# Side-chain changes in a nanobody against a Nocardioides phosphopantetheinyl transferase

A binder at this site had to cover an exposed hydrophobic helix face while accommodating the acidic and basic side chains around it. The target was a 4'-phosphopantetheinyl transferase superfamily protein from Nocardioides, and the binder was a 126-residue nanobody. All structures and binding outcomes were computed from predicted interfaces, not measured.

Target sequence: MSLPLRELAHALLREELGARSVGRLCPRCGSAAHGRPYAVGATARVSISYATDLVAVAWAEGPVGIDVEDVGPPVDGRPRAEFSVAEALFKAGAEVPVAPLPLPPAYVGAVAGEQVSWRLAGLGARAGRSR

Starting nanobody: QVQLVESGGGLVQPGGSLRLSCVASGFTYNPGILEIMGWFRQAPGKEREGLSRIGGPSGSYTSYSDSVKGRFTISRDNAKNTVYLQMNSLKPEDTAVYYCARFELNIVTGEVALYWGQGTQVTVSS

Folding the sequences together gives this model.
């Protein structure tokens, strides 16, 4: 089930944005060195994050970041959810609003962006019998 | 006055190593603020790219972009208020201005502040 998570994320972005493809190659400069995905054929910026059996995608016209992680021990006495917020902000690389994602208890996550949209995939297939 | 100052850039051959430093000054400790320090880079004509980040007083939260994972290591020395980026196996594609950044999240209000250093040039060329 986790093997197709990238394909699910790409299908969501094609459906939501009308993108022709999703890749690492920047359409403006031709470089693969930026370290983030691009939605070819669309103007929105995108961010993708994976956890066990879960993928999250986000898009916005401006800076955007999303992070999902499996739950884990606190870091220096702080919940991992707070670091997921920080990770989303770092991926956005700008002072944008950030909010926790509504996730099942096994995960933590956050999304950052102005007027950001997001979707989750993968949970239904793995948890398809229980919710 | 708050300030981030990078150092350690320069010219290096492919396959070489550099260690960048980012000294933070003027920031007041506040337990209601979650701080994350990190490194970005930007080459001419390209978008700025996030590379690595470190959080928590012990620095036990770390994260890396796929482009540098396994080659770069972030660390911190709180006694010196310094964050480091150890860069190994450098490639010509790593040529860029490297920026230190500090994100502050007020965990009560949700307010975010973002501070940047001035940048240090790294050039990887034979």
């Amino acid at each position: 089930m986790s093997l197709p998570l990238r394909e699910l994320a790409h299908a969501l972005l094609r459906e939501e944005l009308g993108a022709r493809s999703v890749g690492r190659l920047c359409p403006r400069c031709g470089s693969a060195a930026h370290g983030r995905p691009y939605a070819v054929g669309a103007t929105a910026r995108v961010s993708i994050s994976y956890a066990t059996d879960l993928v999250a995608v986000a898009w916005a016209e401006g800076p955007v970041g999303i992070d999902v992680e499996d739950v884990g021990p606190p870091v220096d006495g702080r919940p991992r959810a707070e670091f997921s917020v920080a990770e989303a902000l770092f991926k956005a690389g700008a002072e944008v609003p950030v909010a926790p994602l509504p996730l099942p208890p096994a995960y933590v996550g956050a999304v950052a962006g102005e007027q950001v949209s997001w979707r989750l995939a993968g949970l239904g297939a793995r948890a398809g019998r229980s919710r | 006055q708050v300030q981030l100052v990078e150092s350690g850039g320069g010219l290096v051959q492919p396959g070489g190593s550099l260690r960048l430093s980012c000294v933070a000054s003027g920031f007041t400790y506040n337990p209601g603020i979650l701080e994350i320090m990190g490194w970005f880079r930007q080459a001419p004509g390209k978008e700025r790219e996030g590379l690595s980040r470190i959080g928590g007083p012990s620095g036990s939260y770390t994260s890396y972009s796929d482009s540098v994972k396994g080659r770069f290591t972030i660390s911190r020395d709180n006694a010196k208020n310094t964050v480091y980026l150890q860069m190994n196996s450098l490639k010509p594609e790593d040529t860029a201005v490297y920026y230190c950044a500090r994100f502050e999240l007020n965990i009560v209000t949700g307010e975010v502040a973002l501070y940047w250093g001035q940048g240090t040039q790294v050039t990887v060329s034979s």

Residues are numbered sequentially along each chain, not by an antibody scheme. Each step modified the template, meaning the best design so far, and was compared with it.

## 1. Gly38→Arg

Gly38 in CDR1 only grazed target Phe90. Arginine likely made the nanobody a far looser binder. No reliable pose emerged, but there was probably no room for a long, charged side chain against the helix.

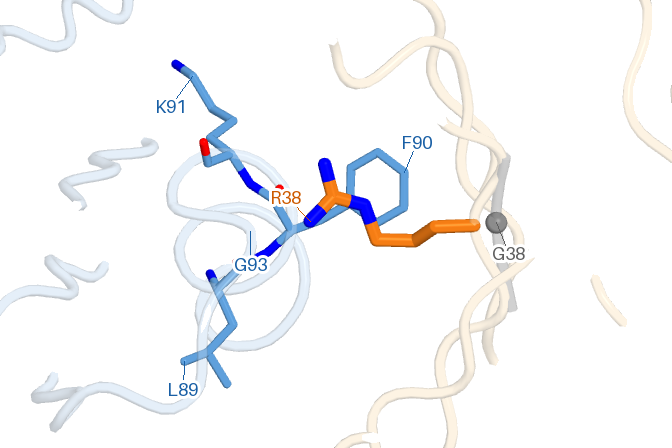
Gly38→Arg overlaid on the template's pose near target Leu89, Phe90, Lys91 and Gly93, with the old residue gray, the new orange and the target blue. Throughout, dashed lines are the polar contacts of just the one model drawn; the discussion ignores those that don't recur across predictions.

## 2. Ser60→Arg + Tyr61→Asp

In CDR2, Ser60 brushed target Val75 and Asp76, while Tyr61 lay against target Phe83 and hydrogen-bonded to Glu87. For this variant, predicted binding deteriorated sharply. The complex could not be placed confidently. Replacing an aromatic ring with an acid near Glu87 may have hurt, although the changes were not separated.

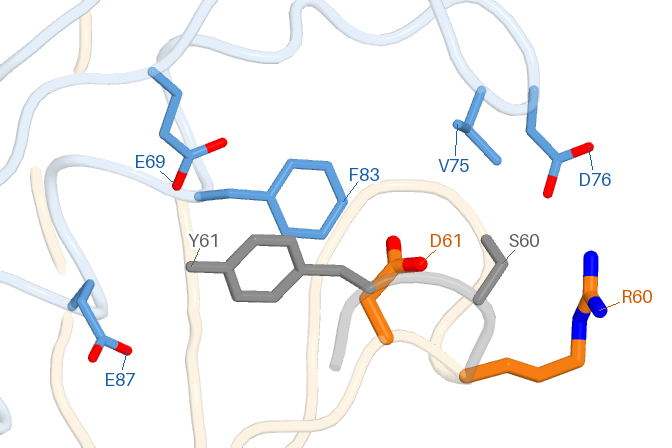
Ser60→Arg + Tyr61→Asp with target Glu69, Val75, Asp76, Phe83 and Glu87.

## 3. Ile33→Thr

Ile33 in CDR1 made marginal contact with target Arg78. The computed effect of threonine was neutral, and the template stayed. The contact remained marginal, suggesting that this side chain contributed little.

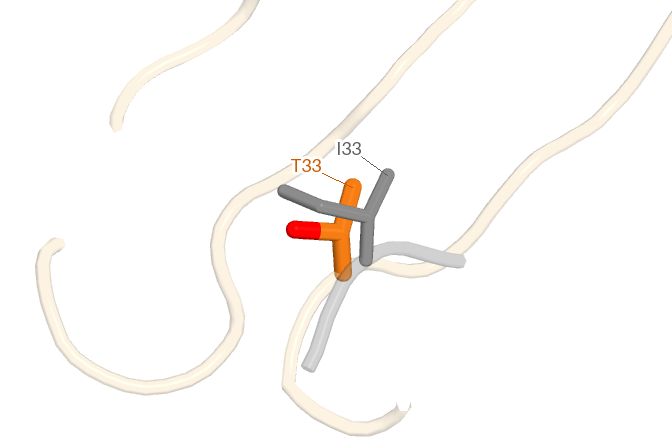
Ile33→Thr, with no target residue close enough to draw.

## 4. Ile33→Leu + Ala113→Pro

Ile33 scarcely reached target Arg78, and Ala113 in CDR3 scarcely reached target Glu95. Introduced together, the changes impaired modelled binding. The pose was uncertain. Proline may have distorted the CDR3 backbone, but its effect was not isolated.

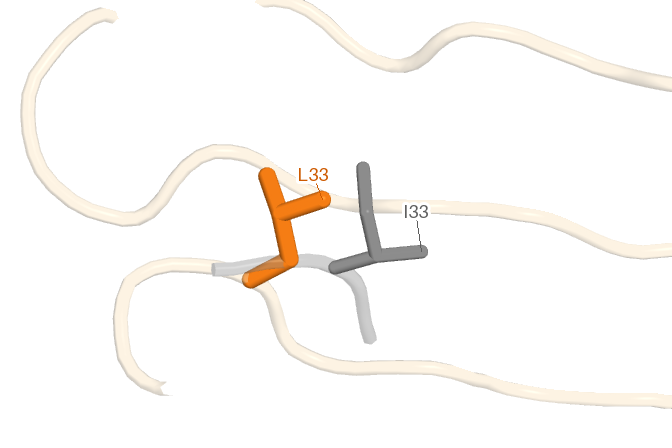
Ile33→Leu, with no target residue within drawing range.

## 5. Ile36→Ala + Leu114→Asp

Ile36 in CDR1 rested on target Phe83 and Ala86. Leu114 in CDR3 covered target Ala94 and Glu95, with a backbone hydrogen bond to the latter. With both replaced, the binder was predicted to hold the target far less firmly. No dependable pose resulted. Both changes removed hydrophobic surface and one risked repelling Glu95, so either could have been responsible.

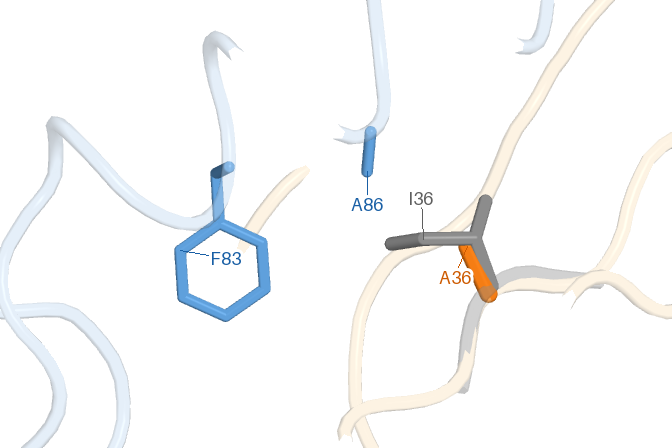
Ile36→Ala overlaid on the template's pose beside target Phe83 and Ala86.

## 6. Ala113→Arg

Ala113 lay at the fringe of target Glu95. Arginine gave a predicted tighter binder, which became the template. Arg113 still hardly touched Glu95, while binder Ser60 gained a backbone hydrogen bond to target Asp76. Longer-range charge attraction was plausible, but the local contacts did not explain the gain.

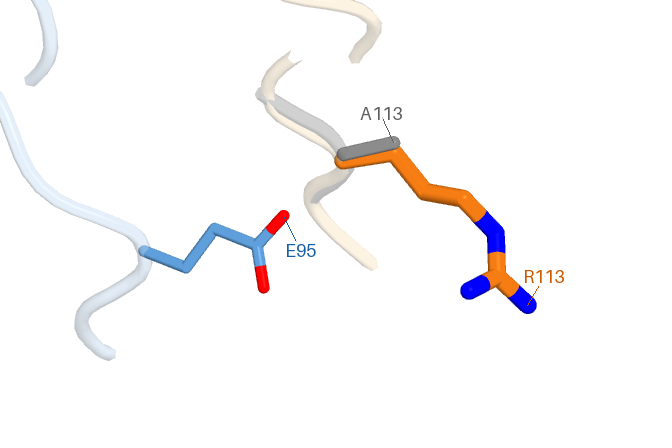
Ala113→Arg beside target Glu95.

## 7. Ser60→Asp

Ser60 now sat against target Asp76 and shared a backbone hydrogen bond with it. For the aspartate variant, predicted binding deteriorated. The change brought two carboxylates together, probably trading a favorable contact for repulsion.

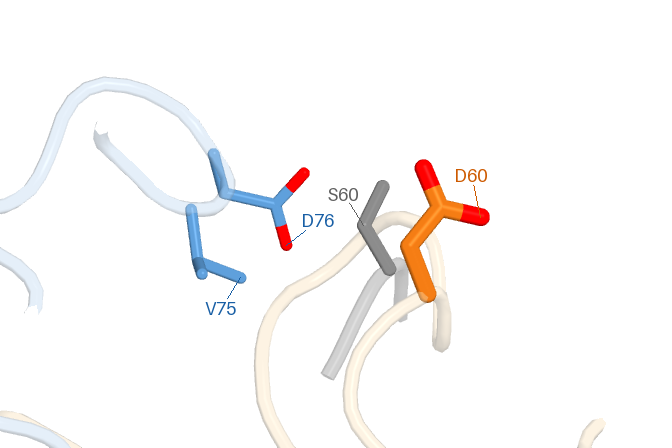
Ser60→Asp beside target Val75 and Asp76.

## 8. Ile33→Asn + Gly110→Leu

In this template, Ile33 formed a backbone hydrogen bond to target Arg78, and Gly110 in CDR3 had no consistent contact. The computed effect of the pair was favorable, and both were carried forward.

Asn33 kept the bond and Leu110 reached target Val98, plausibly extending the hydrophobic interface. Binder Tyr61 also gained contact with target Val75, while binder Pro31 lost its backbone bond to Arg78. This step alone could not apportion the credit.

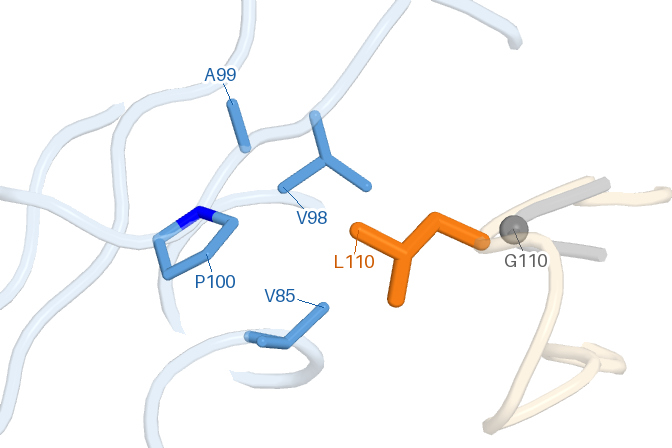
Gly110→Leu with target Val85, Val98, Ala99 and Pro100.

## 9. Leu114→Tyr

Leu114 lay against target Ala94 and Glu95. When introduced there, tyrosine impaired predicted binding. It touched both residues, but the backbone bond to Glu95 disappeared, as did binder Val112's contact with that glutamate. The larger ring may have displaced the loop.

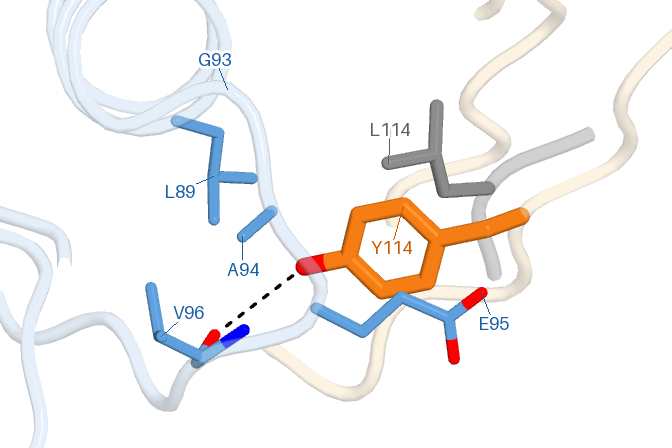
Leu114→Tyr with target Leu89, Gly93, Ala94, Glu95 and Val96.

## 10. Leu34→Trp

Leu34 in CDR1 nestled among target Arg78, Glu82 and Phe83. With tryptophan, the modelled binder held the target less firmly. Trp34 kept those neighbors, and binder Glu47 gained contact with target Cys26. However, binder Ile36 lost target Phe83, and binder Asn33 and Gly59 lost backbone bonds to target Arg78 and Asp76, respectively. The added bulk probably pushed nearby contacts apart.

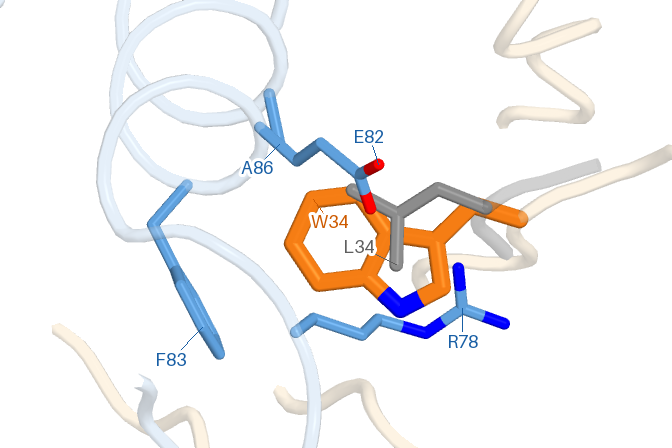
Leu34→Trp with target Arg78, Glu82, Phe83 and Ala86.

## 11. Ser60→Gly + Leu110→Gly

Ser60 contacted target Asp76, and Leu110 contacted target Val98. The two glycines were predicted to make a looser binder. Gly60 only skimmed the target, Gly110 made no steady contact, and binder Tyr61 lost target Val75. Reduced packing or greater flexibility at either position could have contributed.

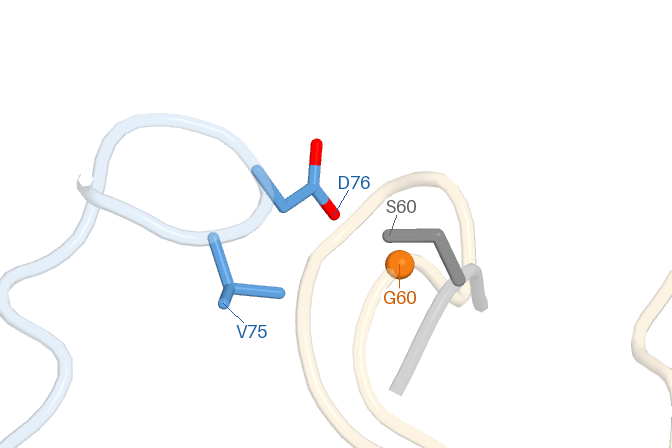
Ser60→Gly beside target Val75 and Asp76.

## 12. Asn33→Glu

Asn33 formed a backbone hydrogen bond to target Arg78. For the glutamate variant, predicted binding was essentially unchanged, and the template stayed. The bond survived, but no salt bridge formed, consistent with a side chain outside the interface. Some CDR2 contacts with target Val75 and Asp76 lapsed without evident cost.

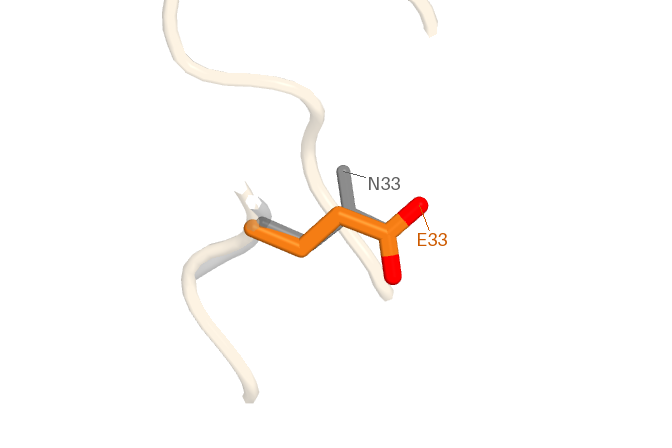
Asn33→Glu, with no target residue near enough to show.

## 13. Gly56→Asn + Leu114→Lys

Gly56 in CDR2 lightly touched target Asp76 and Phe83, while Leu114 covered target Ala94 and Glu95. The computed effect of the pair was strongly detrimental.

Asn56 grazed only Asp76. Lys114 hydrogen-bonded to the Ala94 backbone and still touched Glu95, but lacked leucine's backbone bond. Binder Ser58 and Gly59 lost backbone bonds to Asp76, and target Arg78 lost binder Leu34 while regaining its bond with binder Pro31. Crowding in CDR2 and poorer packing in CDR3 were both possible causes.

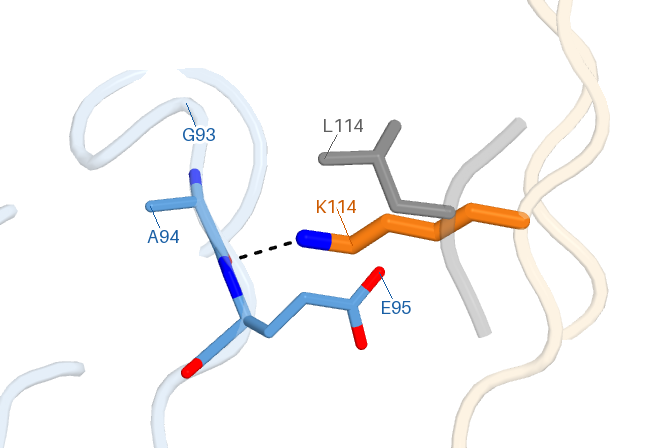
Leu114→Lys with target Gly93, Ala94 and Glu95.

## 14. Leu105→Ile

Leu105 in CDR3 leaned on target Val85. When introduced there, isoleucine improved predicted binding and entered the template. It contacted target Ala86 and Leu89 instead, suggesting that branching nearer the backbone fitted the helix better. Framework Glu47 gained a backbone bond to target His34, and framework Glu49 gained contact with target Gly35.

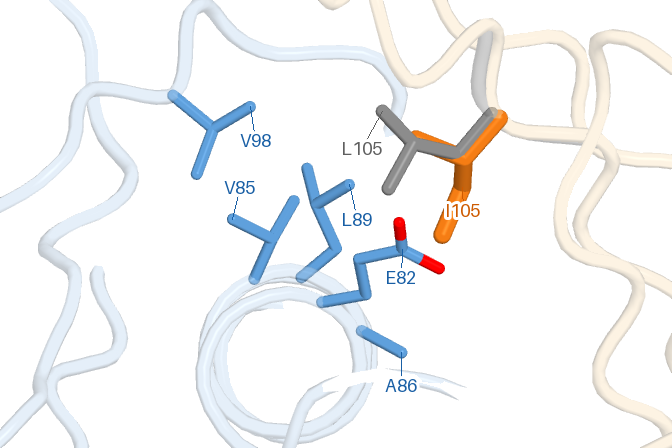
Leu105→Ile with target Glu82, Val85, Ala86, Leu89 and Val98.

## 15. Tyr61→Arg + Ile107→Val

Tyr61 lay against target Val75 and Phe83 and hydrogen-bonded to Glu87, while Ile107 in CDR3 touched target Glu82. With both changes, the binder was expected to hold the target less firmly.

Val107 kept its contact. Arg61 retained the packing and formed a salt bridge with target Glu69, but lost the Glu87 bond and approached target Arg80, a like charge. Framework contacts with target His34 and Gly35 were lost, although binder Ser67 gained a bond to target Ala33. The losses and repulsion may have outweighed the gains, but neither change was tested alone.

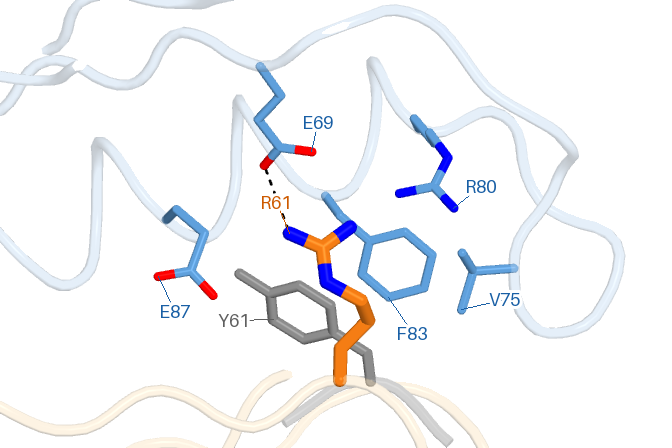
Tyr61→Arg with target Glu69, Val75, Arg80, Phe83 and Glu87.

## 16. Asn33→Ile

Asn33 now only grazed target Arg78. Restoring isoleucine left the predicted binding neither tighter nor looser, and the template stayed. Ile33 formed a backbone bond to Arg78, while framework contacts with target His34 and Gly35 lapsed. This indifference suggested that Leu110 had supplied the gain in step 8.

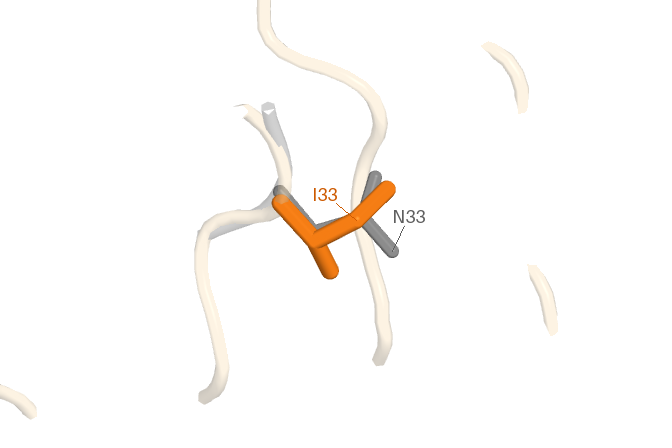
Asn33→Ile, with no target residue close enough to appear.

## What the target favored

The best design came from step 14. It carried Ile33→Asn + Leu105→Ile + Gly110→Leu + Ala113→Arg and was predicted to bind far better than the start, with a confidently modelled interface.

Final nanobody: QVQLVESGGGLVQPGGSLRLSCVASGFTYNPGNLEIMGWFRQAPGKEREGLSRIGGPSGSYTSYSDSVKGRFTISRDNAKNTVYLQMNSLKPEDTAVYYCARFEINIVTLEVRLYWGQGTQVTVSS

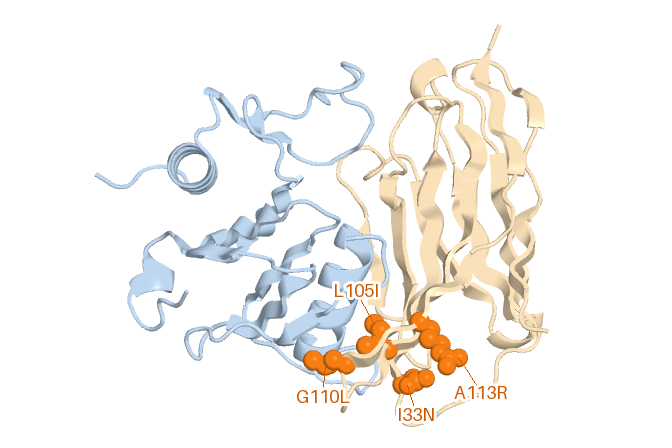
The final complex, with the target pale blue, the binder pale orange and side chains differing from the start as orange spheres.

The predictions favored hydrophobic cover for the target helix from Glu82 to Phe90, supplied by binder Leu34, Ile36, Phe40, Phe103 and Ile105. Medium aliphatic side chains suited the adjoining surface, with Leu110 on target Val85 and Val98 and Leu114 on target Ala94 and Glu95. Arginine was preferred to alanine at binder position 113, whereas position 33 tolerated varied chemistry.

Polar contacts surrounded this core. Binder Tyr61 combined aromatic packing with a hydrogen bond to target Glu87, which also engaged binder Arg53 and Ser63. Small, uncharged binder residues at 58 to 60 bonded to target Asp76. Framework Glu47 paired with target Arg28 and Arg36, and framework Asp66 with target Arg24, although neither acid was varied.

The predictions disfavored arginine in place of binder Gly38, large aromatics at 34 and 114, and an acid at 60. Charged residues at 61 or 114 and proline at 113 also fared poorly, though they were tried only alongside other changes.